Nanobody variants against a Chloroflexota nucleotidyltransferase domain-containing protein

Target sequence: MPVRIGFAEYRSQLLRQELERVLEELPGLGALKVILLGDVLTGDVKPSSILELIIVQETEDSYLDRIDFFLSHLRPTVGIDISVYTPDEFANIEGQNLFVSKALKDEGLLYEV

Starting nanobody (VHH), numbered sequentially along the chain: EVQLVESGGGLVQPGRSLTLSCAASGFTISFRSMGWYRQAPGKQRELVAAILIVKTKYADSVKGRFTISRDNAKNSIYLQMNSLRPEDTALYYCARLSSPSSGTPDVWGQGTQVTVSS

Co-folded model of the target and the binder:
């Protein structure tokens, strides 16, 4: 029997709904910038696609504690990959990391104070 | 250059319908909160409808009559205005909002006039 038609459409809707919820919460959690990457940004969403975000936050926490902070407060309902940088760290990768540069050129910057 | 261009305004009789369009250039609307505002003579500009990534919001005065929508392929938003009343007469502006949840407009269009009169 064929697999259910519309898995990619359904996945896209789930990811976009969760993206909207997360974007509503992130400013209150201290996010200074939020950058969208990957399949949701390009529109090429597959059943295996996840949300991919970069968050810029002023913080002294370790990288792992930053991730735990956001995951524990956001409680995502879809697969999500977040990276969290301070403004200085983000400035260093912005011009050097190909994926970040490409996302910014694809207008992936969704929030900035 | 970031631009918003409204169209579709005009003079219509009460009870009729009108569709406003707003074409965006210089940015992709897919993940931006967008809104329609209006300003009647002598009044402050007010939010009419907003569209987030998937959610929509409406002023109480237009609920059930107006519908905001987005067409990502055309990089445009629309305002379907049904059951128009004389109090809907205003200059209607398309706007981009600075935040997905509660932002203020950071880009405005030039506006399109809607006049509802006999």
């Amino acid at each position: 029997m064929p697999v259910r038609i519309g898995f990619a459409e359904y996945r896209s809707q789930l990811l976009r709904q969760e993206l909207e919820r997360v974007l509503e919460e992130l400013p209150g959690l201290g996010a200074l910038k939020v950058i969208l990457l990957g399949d949701v940004l390009t529109g090429d969403v597959k059943p295996s696609s996840i949300l991919e975000l970069i968050i810029v936050q002023e913080t002294e926490d370790s990288y792992l504690d930053r991730i735990d902070f956001f995951l524990s407060h956001l409680r995502p309902t879809v697969g999500i990959d977040i990276s969290v940088y301070t403004p200085d760290e983000f400035a260093n990768i912005e011009g050097q990391n190909l994926f970040v540069s490409k996302a910014l050129k694809d207008e992936g910057l969704l929030y900035e104070v | 250059e970031v631009q918003l261009v409204e169209s579709g305004g005009g003079l219509v009789q009460p009870g009729r319908s009108l569709t406003l369009s707003c074409a965006a250039s210089g940015f992709t609307i897919s993940f931006r909160s967008m809104g329609w505002y209006r300003q009647a003579p002598g009044k402050q500009r007010e939010l009419v409808a907003a569209i987030l990534i998937v959610k929509t919001k409406y002023a109480d005065s237009v609920k059930g009559r107006f519908t905001i929508s987005r067409d990502n392929a055309k990089n445009s938003i629309y305002l379907q205005m049904n059951s128009l009343r004389p109090e809907d007469t205003a200059l209607y502006y398309c706007a981009r909002l600075s935040s997905p949840s509660s932002g203020t407009p950071d880009v405005w269009g030039q506006g399109t006039q809607v006049t509802v009169s006999s």

All structures and binding outcomes described here were predicted by computer, and none was measured in an assay.

1. Changing L to N at position 52, in the binder's CDR2, was predicted to destabilize the complex greatly. L52 had rested against target E20, and the variant could not be placed reliably on the target. A small polar amide may be a poor substitute for leucine's nonpolar surface here. The starting design remained the current lead.

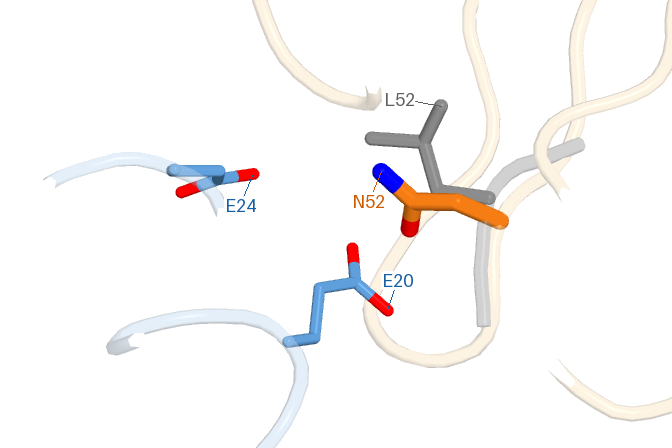
L to N at position 52 on the earlier pose, with the old side chain in gray, the new one in orange and target E20 and E24 in blue. These views use one predicted model apiece and draw its polar contacts as dashes; a bond that most other predictions lack is treated as absent in the text.

2. A variant combining F to Y at position 31, in CDR1, with L to N at position 52 underperformed badly in silico. F31 had occupied a hydrophobic patch formed by target L19, L36, V40, L41 and L110, and no dependable pose remained. A hydroxyl could be costly to bury there, but N52 alone had already caused a large loss.

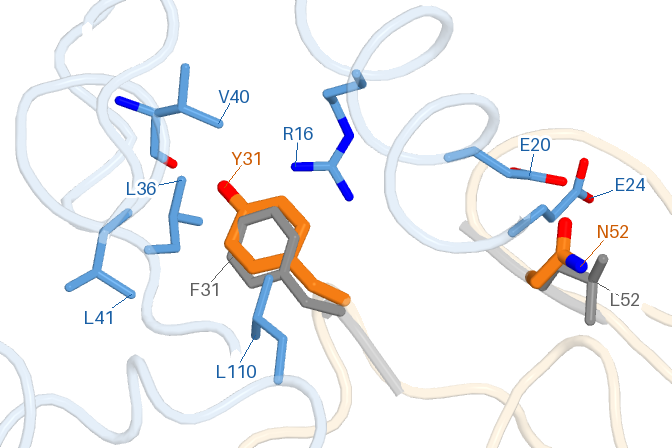
F to Y at position 31 and L to N at position 52, overlaid on the earlier pose near target E20, L36, V40 and L41.

3. With F to G at position 31 alone, the binder underperformed the current lead in silico. Its placement became uncertain, plausibly because glycine left no side chain to cover the target's hydrophobic patch.

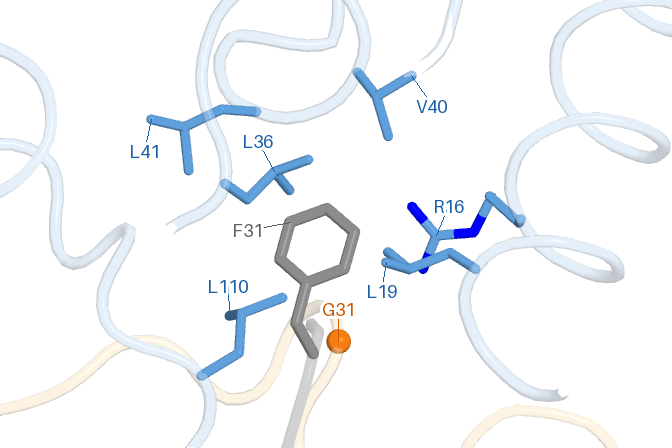
F to G at position 31 on the earlier pose, with target L19, L36, V40, L41 and L110.

4. Two CDR2 mutations, I to Q at position 53 and V to R at position 54, were predicted to destabilize the complex severely. I53 had packed against target R16, L19 and E20, and V54 against target R16 and Q17, while both backbones hydrogen-bonded to E20. The variant had no convincing pose. Lost hydrophobic packing and a positive charge beside target R16 were both possible causes.

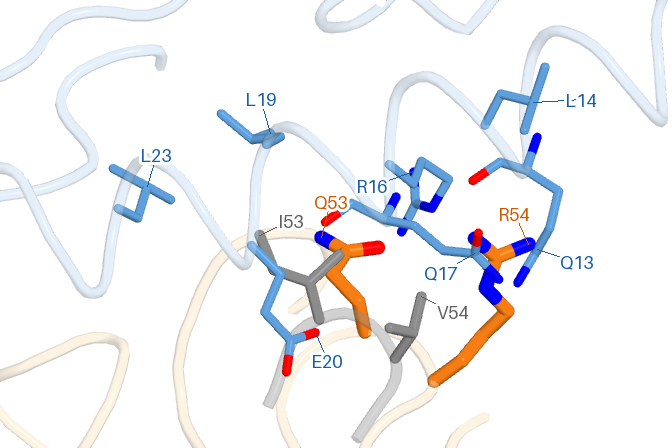
I to Q at position 53 and V to R at position 54 on the earlier pose, with target R16, Q17, L19 and E20.

5. Pairing L to N at position 52 with S to F at position 99, in CDR3, gave a variant that underperformed in silico. S99 had only grazed target Y111. The loss was smaller than with N52 alone, so the aromatic ring may have compensated in part, but the pose was too uncertain to show how.

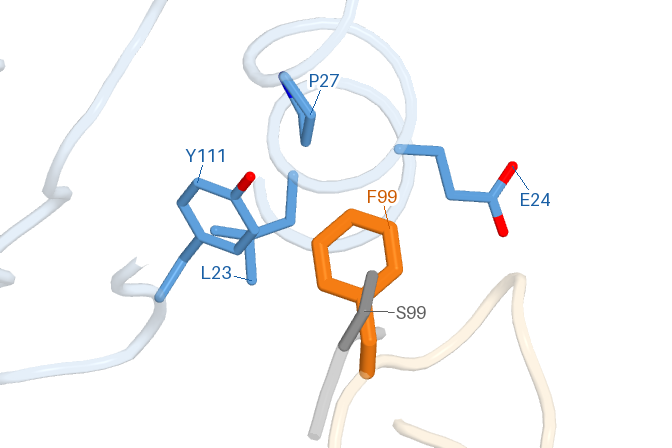
S to F at position 99, with target L23, E24, P27 and Y111.

6. Mutating I to E at position 53 and S to M at position 99 was predicted to be strongly destabilizing. No reliable binding geometry emerged. A carboxylate beside target L19 and the acidic E20 was a likely liability, although the two mutations were not separated.

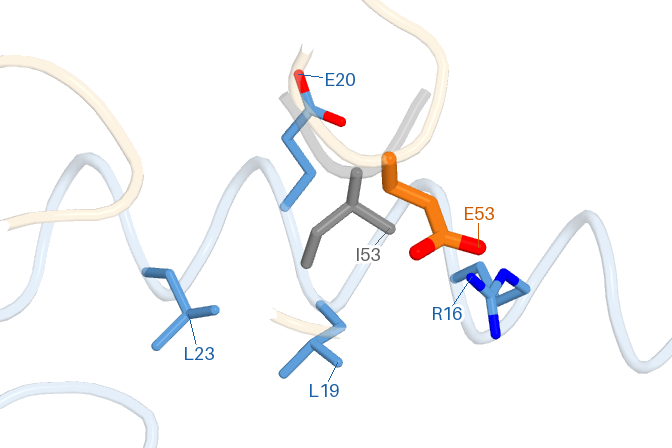
I to E at position 53 on the earlier pose, with target R16, L19, E20 and L23.

7. The variant with F to V at position 31 outperformed the starting design in silico and became the current lead. Valine kept the contacts with target L19, L36 and V40, gave up L41 and L110, and added R16. Elsewhere, binder V2 and F27 came to rest against target E107, and binder R32 hydrogen-bonded to that residue's backbone. A compact hydrophobic side chain may have let CDR1 settle more favorably while still covering the patch, which glycine could not do.

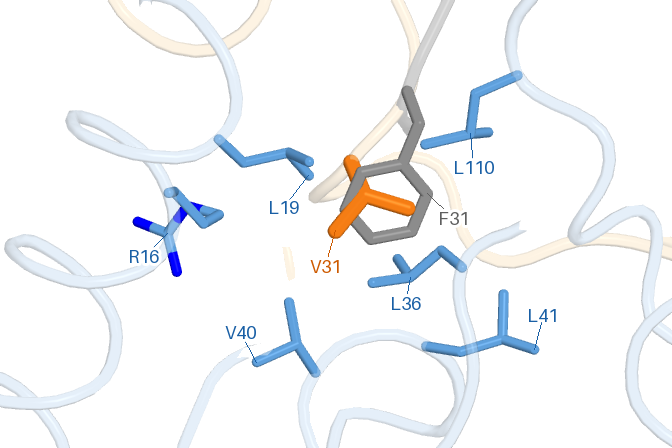
F to V at position 31, with target R16, L19, L36, V40, L41 and L110.

8. Replacing I with V at position 53 was predicted to destabilize the complex markedly. Isoleucine had fitted against target R16, L19 and E20, and removing a single methylene left no trustworthy pose. This suggested that the site needed isoleucine's reach and shape as well as its hydrophobicity.

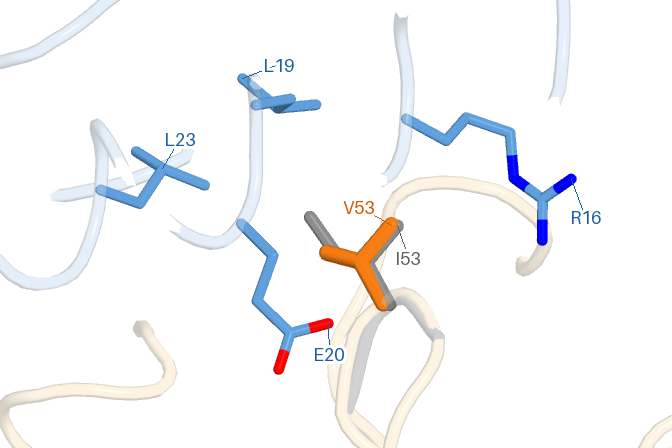
I to V at position 53, with target R16, L19, E20 and L23.

9. In CDR1, S to V at position 30 underperformed the current lead in silico. Serine had lightly brushed target R16 and V40, and valine added only a marginal contact with target G43. Meanwhile, binder V2 lost its packing against target E107, and binder R32 against target L110. The added bulk apparently disturbed other contacts without finding a pocket of its own.

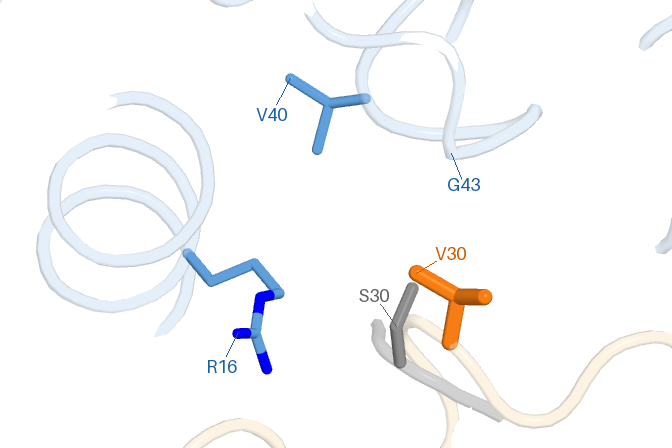
S to V at position 30, with target R16, V40 and G43.

10. Together, V to E at position 54 and K to R at position 55 underperformed by a wide margin in silico. E54 formed a salt bridge with target R16, while R55 kept lysine's bridge to target E24 and added one to E20. However, the backbone hydrogen bonds from binder positions 53 and 55 to target E20 disappeared, and binder V31 lost target V40. The new charge pairs seemed a poor trade for close backbone contact with the target helix.

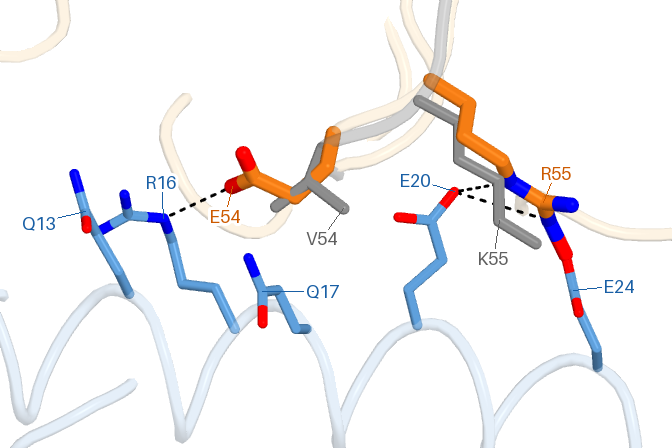
V to E at position 54 and K to R at position 55, with target R16, Q17, E20 and E24.

11. Changing R to N at position 32, in CDR1, and V to S at position 54 was predicted to destabilize the complex greatly. R32 had hydrogen-bonded to the backbone of target E107 and L109 and lain against L110. The variant could not be positioned with confidence. Asparagine probably lacked arginine's reach, and serine offered less packing surface to target R16 and Q17, so either could have contributed.

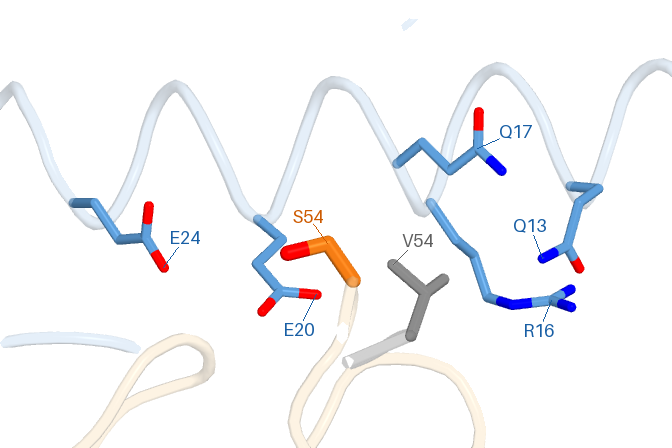
V to S at position 54 on the earlier pose, with target R16, Q17 and E20.

12. The single mutation I to N at position 53 underperformed severely in silico. Isoleucine's fit against target R16, L19 and E20 gave way to an uncertain pose. As with valine, a shorter side chain probably left the site underfilled, this time with added polarity.

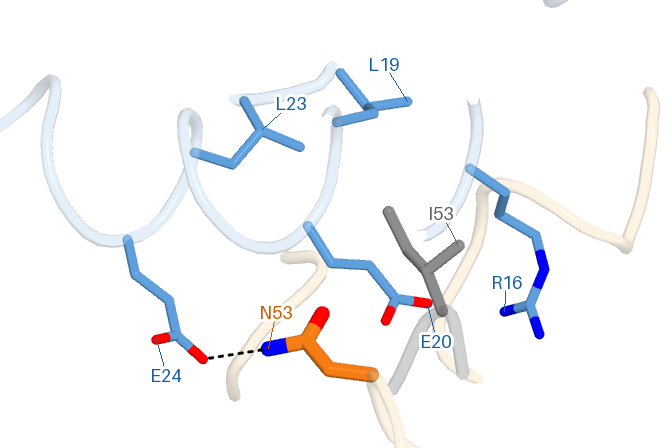
I to N at position 53, with target R16, L19, E20 and L23.

13. With S to W at position 99, the variant roughly matched the current lead in silico and was not carried forward. Where serine had skimmed target L110 and Y111, tryptophan lay against target E20, L23, E24 and Y111 and hydrogen-bonded to the L23 backbone. Binder K55 gained a salt bridge to target E20, but binder R32 lost its hydrogen bond to target L109, and binder P100 exchanged target L23 for Y111. The gains and losses may have cancelled.

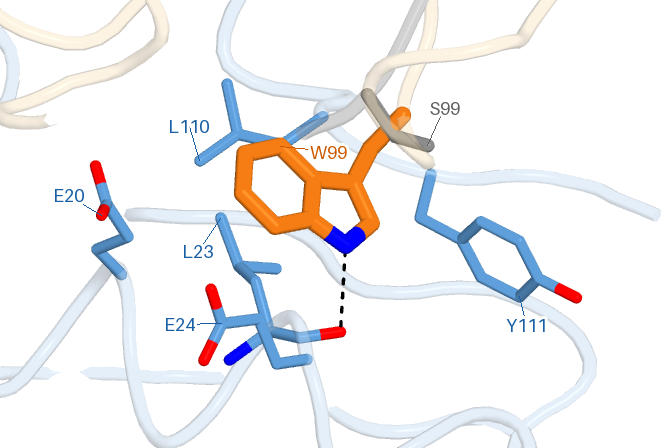
S to W at position 99, with target E20, L23, E24 and Y111.

14. The CDR1 pair S to E at position 30 and V to I at position 31 was predicted to destabilize the complex. E30 replaced serine's faint contacts with a salt bridge to target R16 and a hydrogen bond to target S12. I31 kept target L19 and L36 and reached L41, but lost R16 and V40. The new polar contacts may not have repaid a poorer hydrophobic fit, though neither mutation was tested alone.

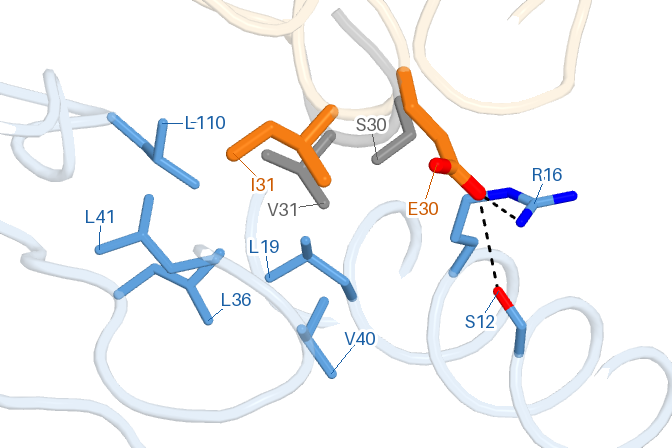
S to E at position 30 and V to I at position 31, with target S12, R16, L19, L36, V40 and L41.

15. A variant carrying V to G at position 31 and V to R at position 54 underperformed heavily in silico. The binder adopted a different pose, in which G31 only brushed target R16 and E20. R54 lay away from valine's former site, contacting target L23 and L110 and hydrogen-bonding to the L110 backbone. Changing two anchoring residues at once probably removed the support for the earlier orientation.

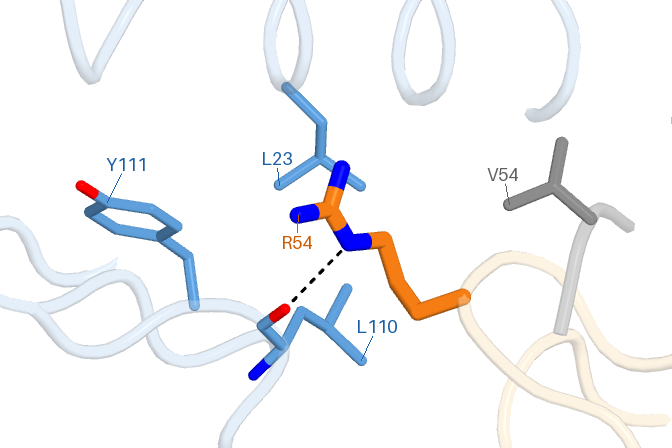
V to R at position 54, with the old binder laid onto the new pose beside target L23, L110 and Y111.

16. Combining V to I at position 54 with S to I at position 98, in CDR3, was predicted to stabilize the complex, and this variant became the current lead. I54 retained valine's contacts and added packing against target E20. S98 had scarcely reached target L110, whereas I98 lay along target L109, L110, Y111 and E112. Binder P100 lost its contact with target L23. Broader nonpolar packing plausibly explained the gain, but the share of each mutation was unknown.

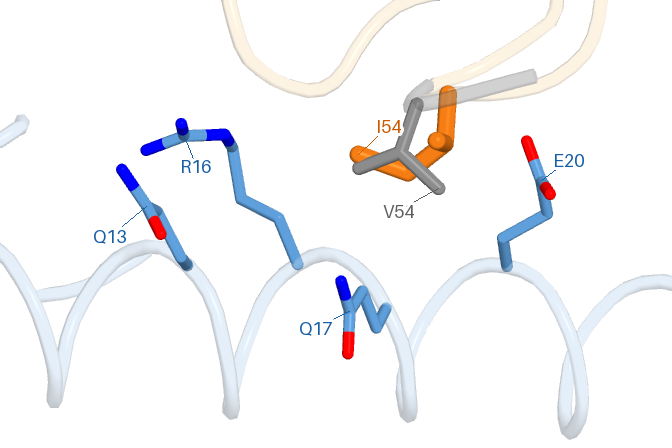
V to I at position 54, with target Q13, R16, Q17 and E20.

17. With T to N at position 28, in CDR1, and I to L at position 54, the variant outperformed the current lead in silico and replaced it. T28 had made only slight contact with target L41, whereas N28 hydrogen-bonded to its backbone. L54 gave up target R16 but kept the packing against Q17 and E20 and the backbone hydrogen bond to E20. Binder S99 lost its packing against target Y111. The new hydrogen bond, leucine's different shape or both could have helped.

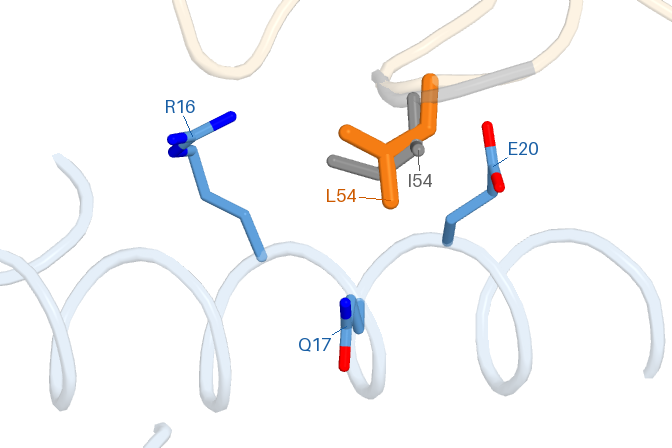
I to L at position 54, with target R16, Q17 and E20.

Variant 17 was the best design overall and far outperformed the start in silico. It carried T to N at position 28, F to V at position 31, V to L at position 54 and S to I at position 98.

Final sequence: EVQLVESGGGLVQPGRSLTLSCAASGFNISVRSMGWYRQAPGKQRELVAAILILKTKYADSVKGRFTISRDNAKNSIYLQMNSLRPEDTALYYCARLISPSSGTPDVWGQGTQVTVSS

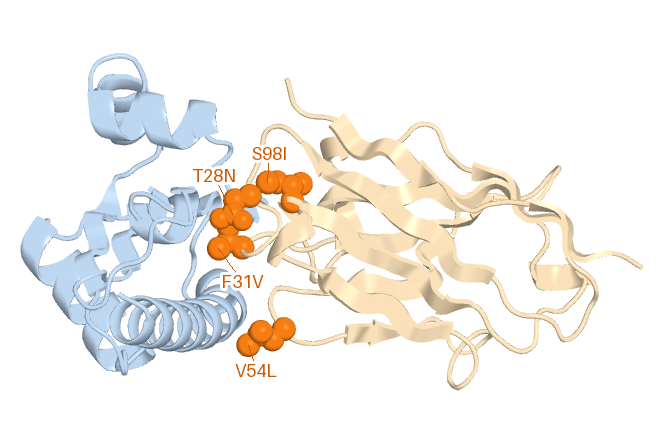
The whole final complex, with the target in pale blue, the binder in pale orange and the side chains that differ from the start as orange spheres.

The predictions favored a binder whose CDR2 lay close along the target helix, with the backbone of positions 53 to 55 hydrogen-bonded to target E20. The preferred side chains were isoleucine at 53, an aliphatic residue such as leucine at 54, and lysine at 55 paired with target E24, with leucine retained at 52. In CDR1, they favored a compact valine at 31 for the patch around target L19, L36 and V40, and serine over valine at 30. The best design also used N28 and R32 to hydrogen-bond to the target backbone. Its I98 packed along target L109 to Y111 and made a backbone hydrogen bond to E112, while binder V2 and F27 packed against target E107 and binder R96 formed a salt bridge with it.

The predictions disfavored asparagine at 52, shorter or polar residues at 53, and glycine at 31. Variants with charged or polar residues at 54 also fared poorly, though each carried a second mutation. Extra salt bridges or a bulky tryptophan at 99 brought no predicted gain in variants that gave up existing packing or backbone hydrogen bonds.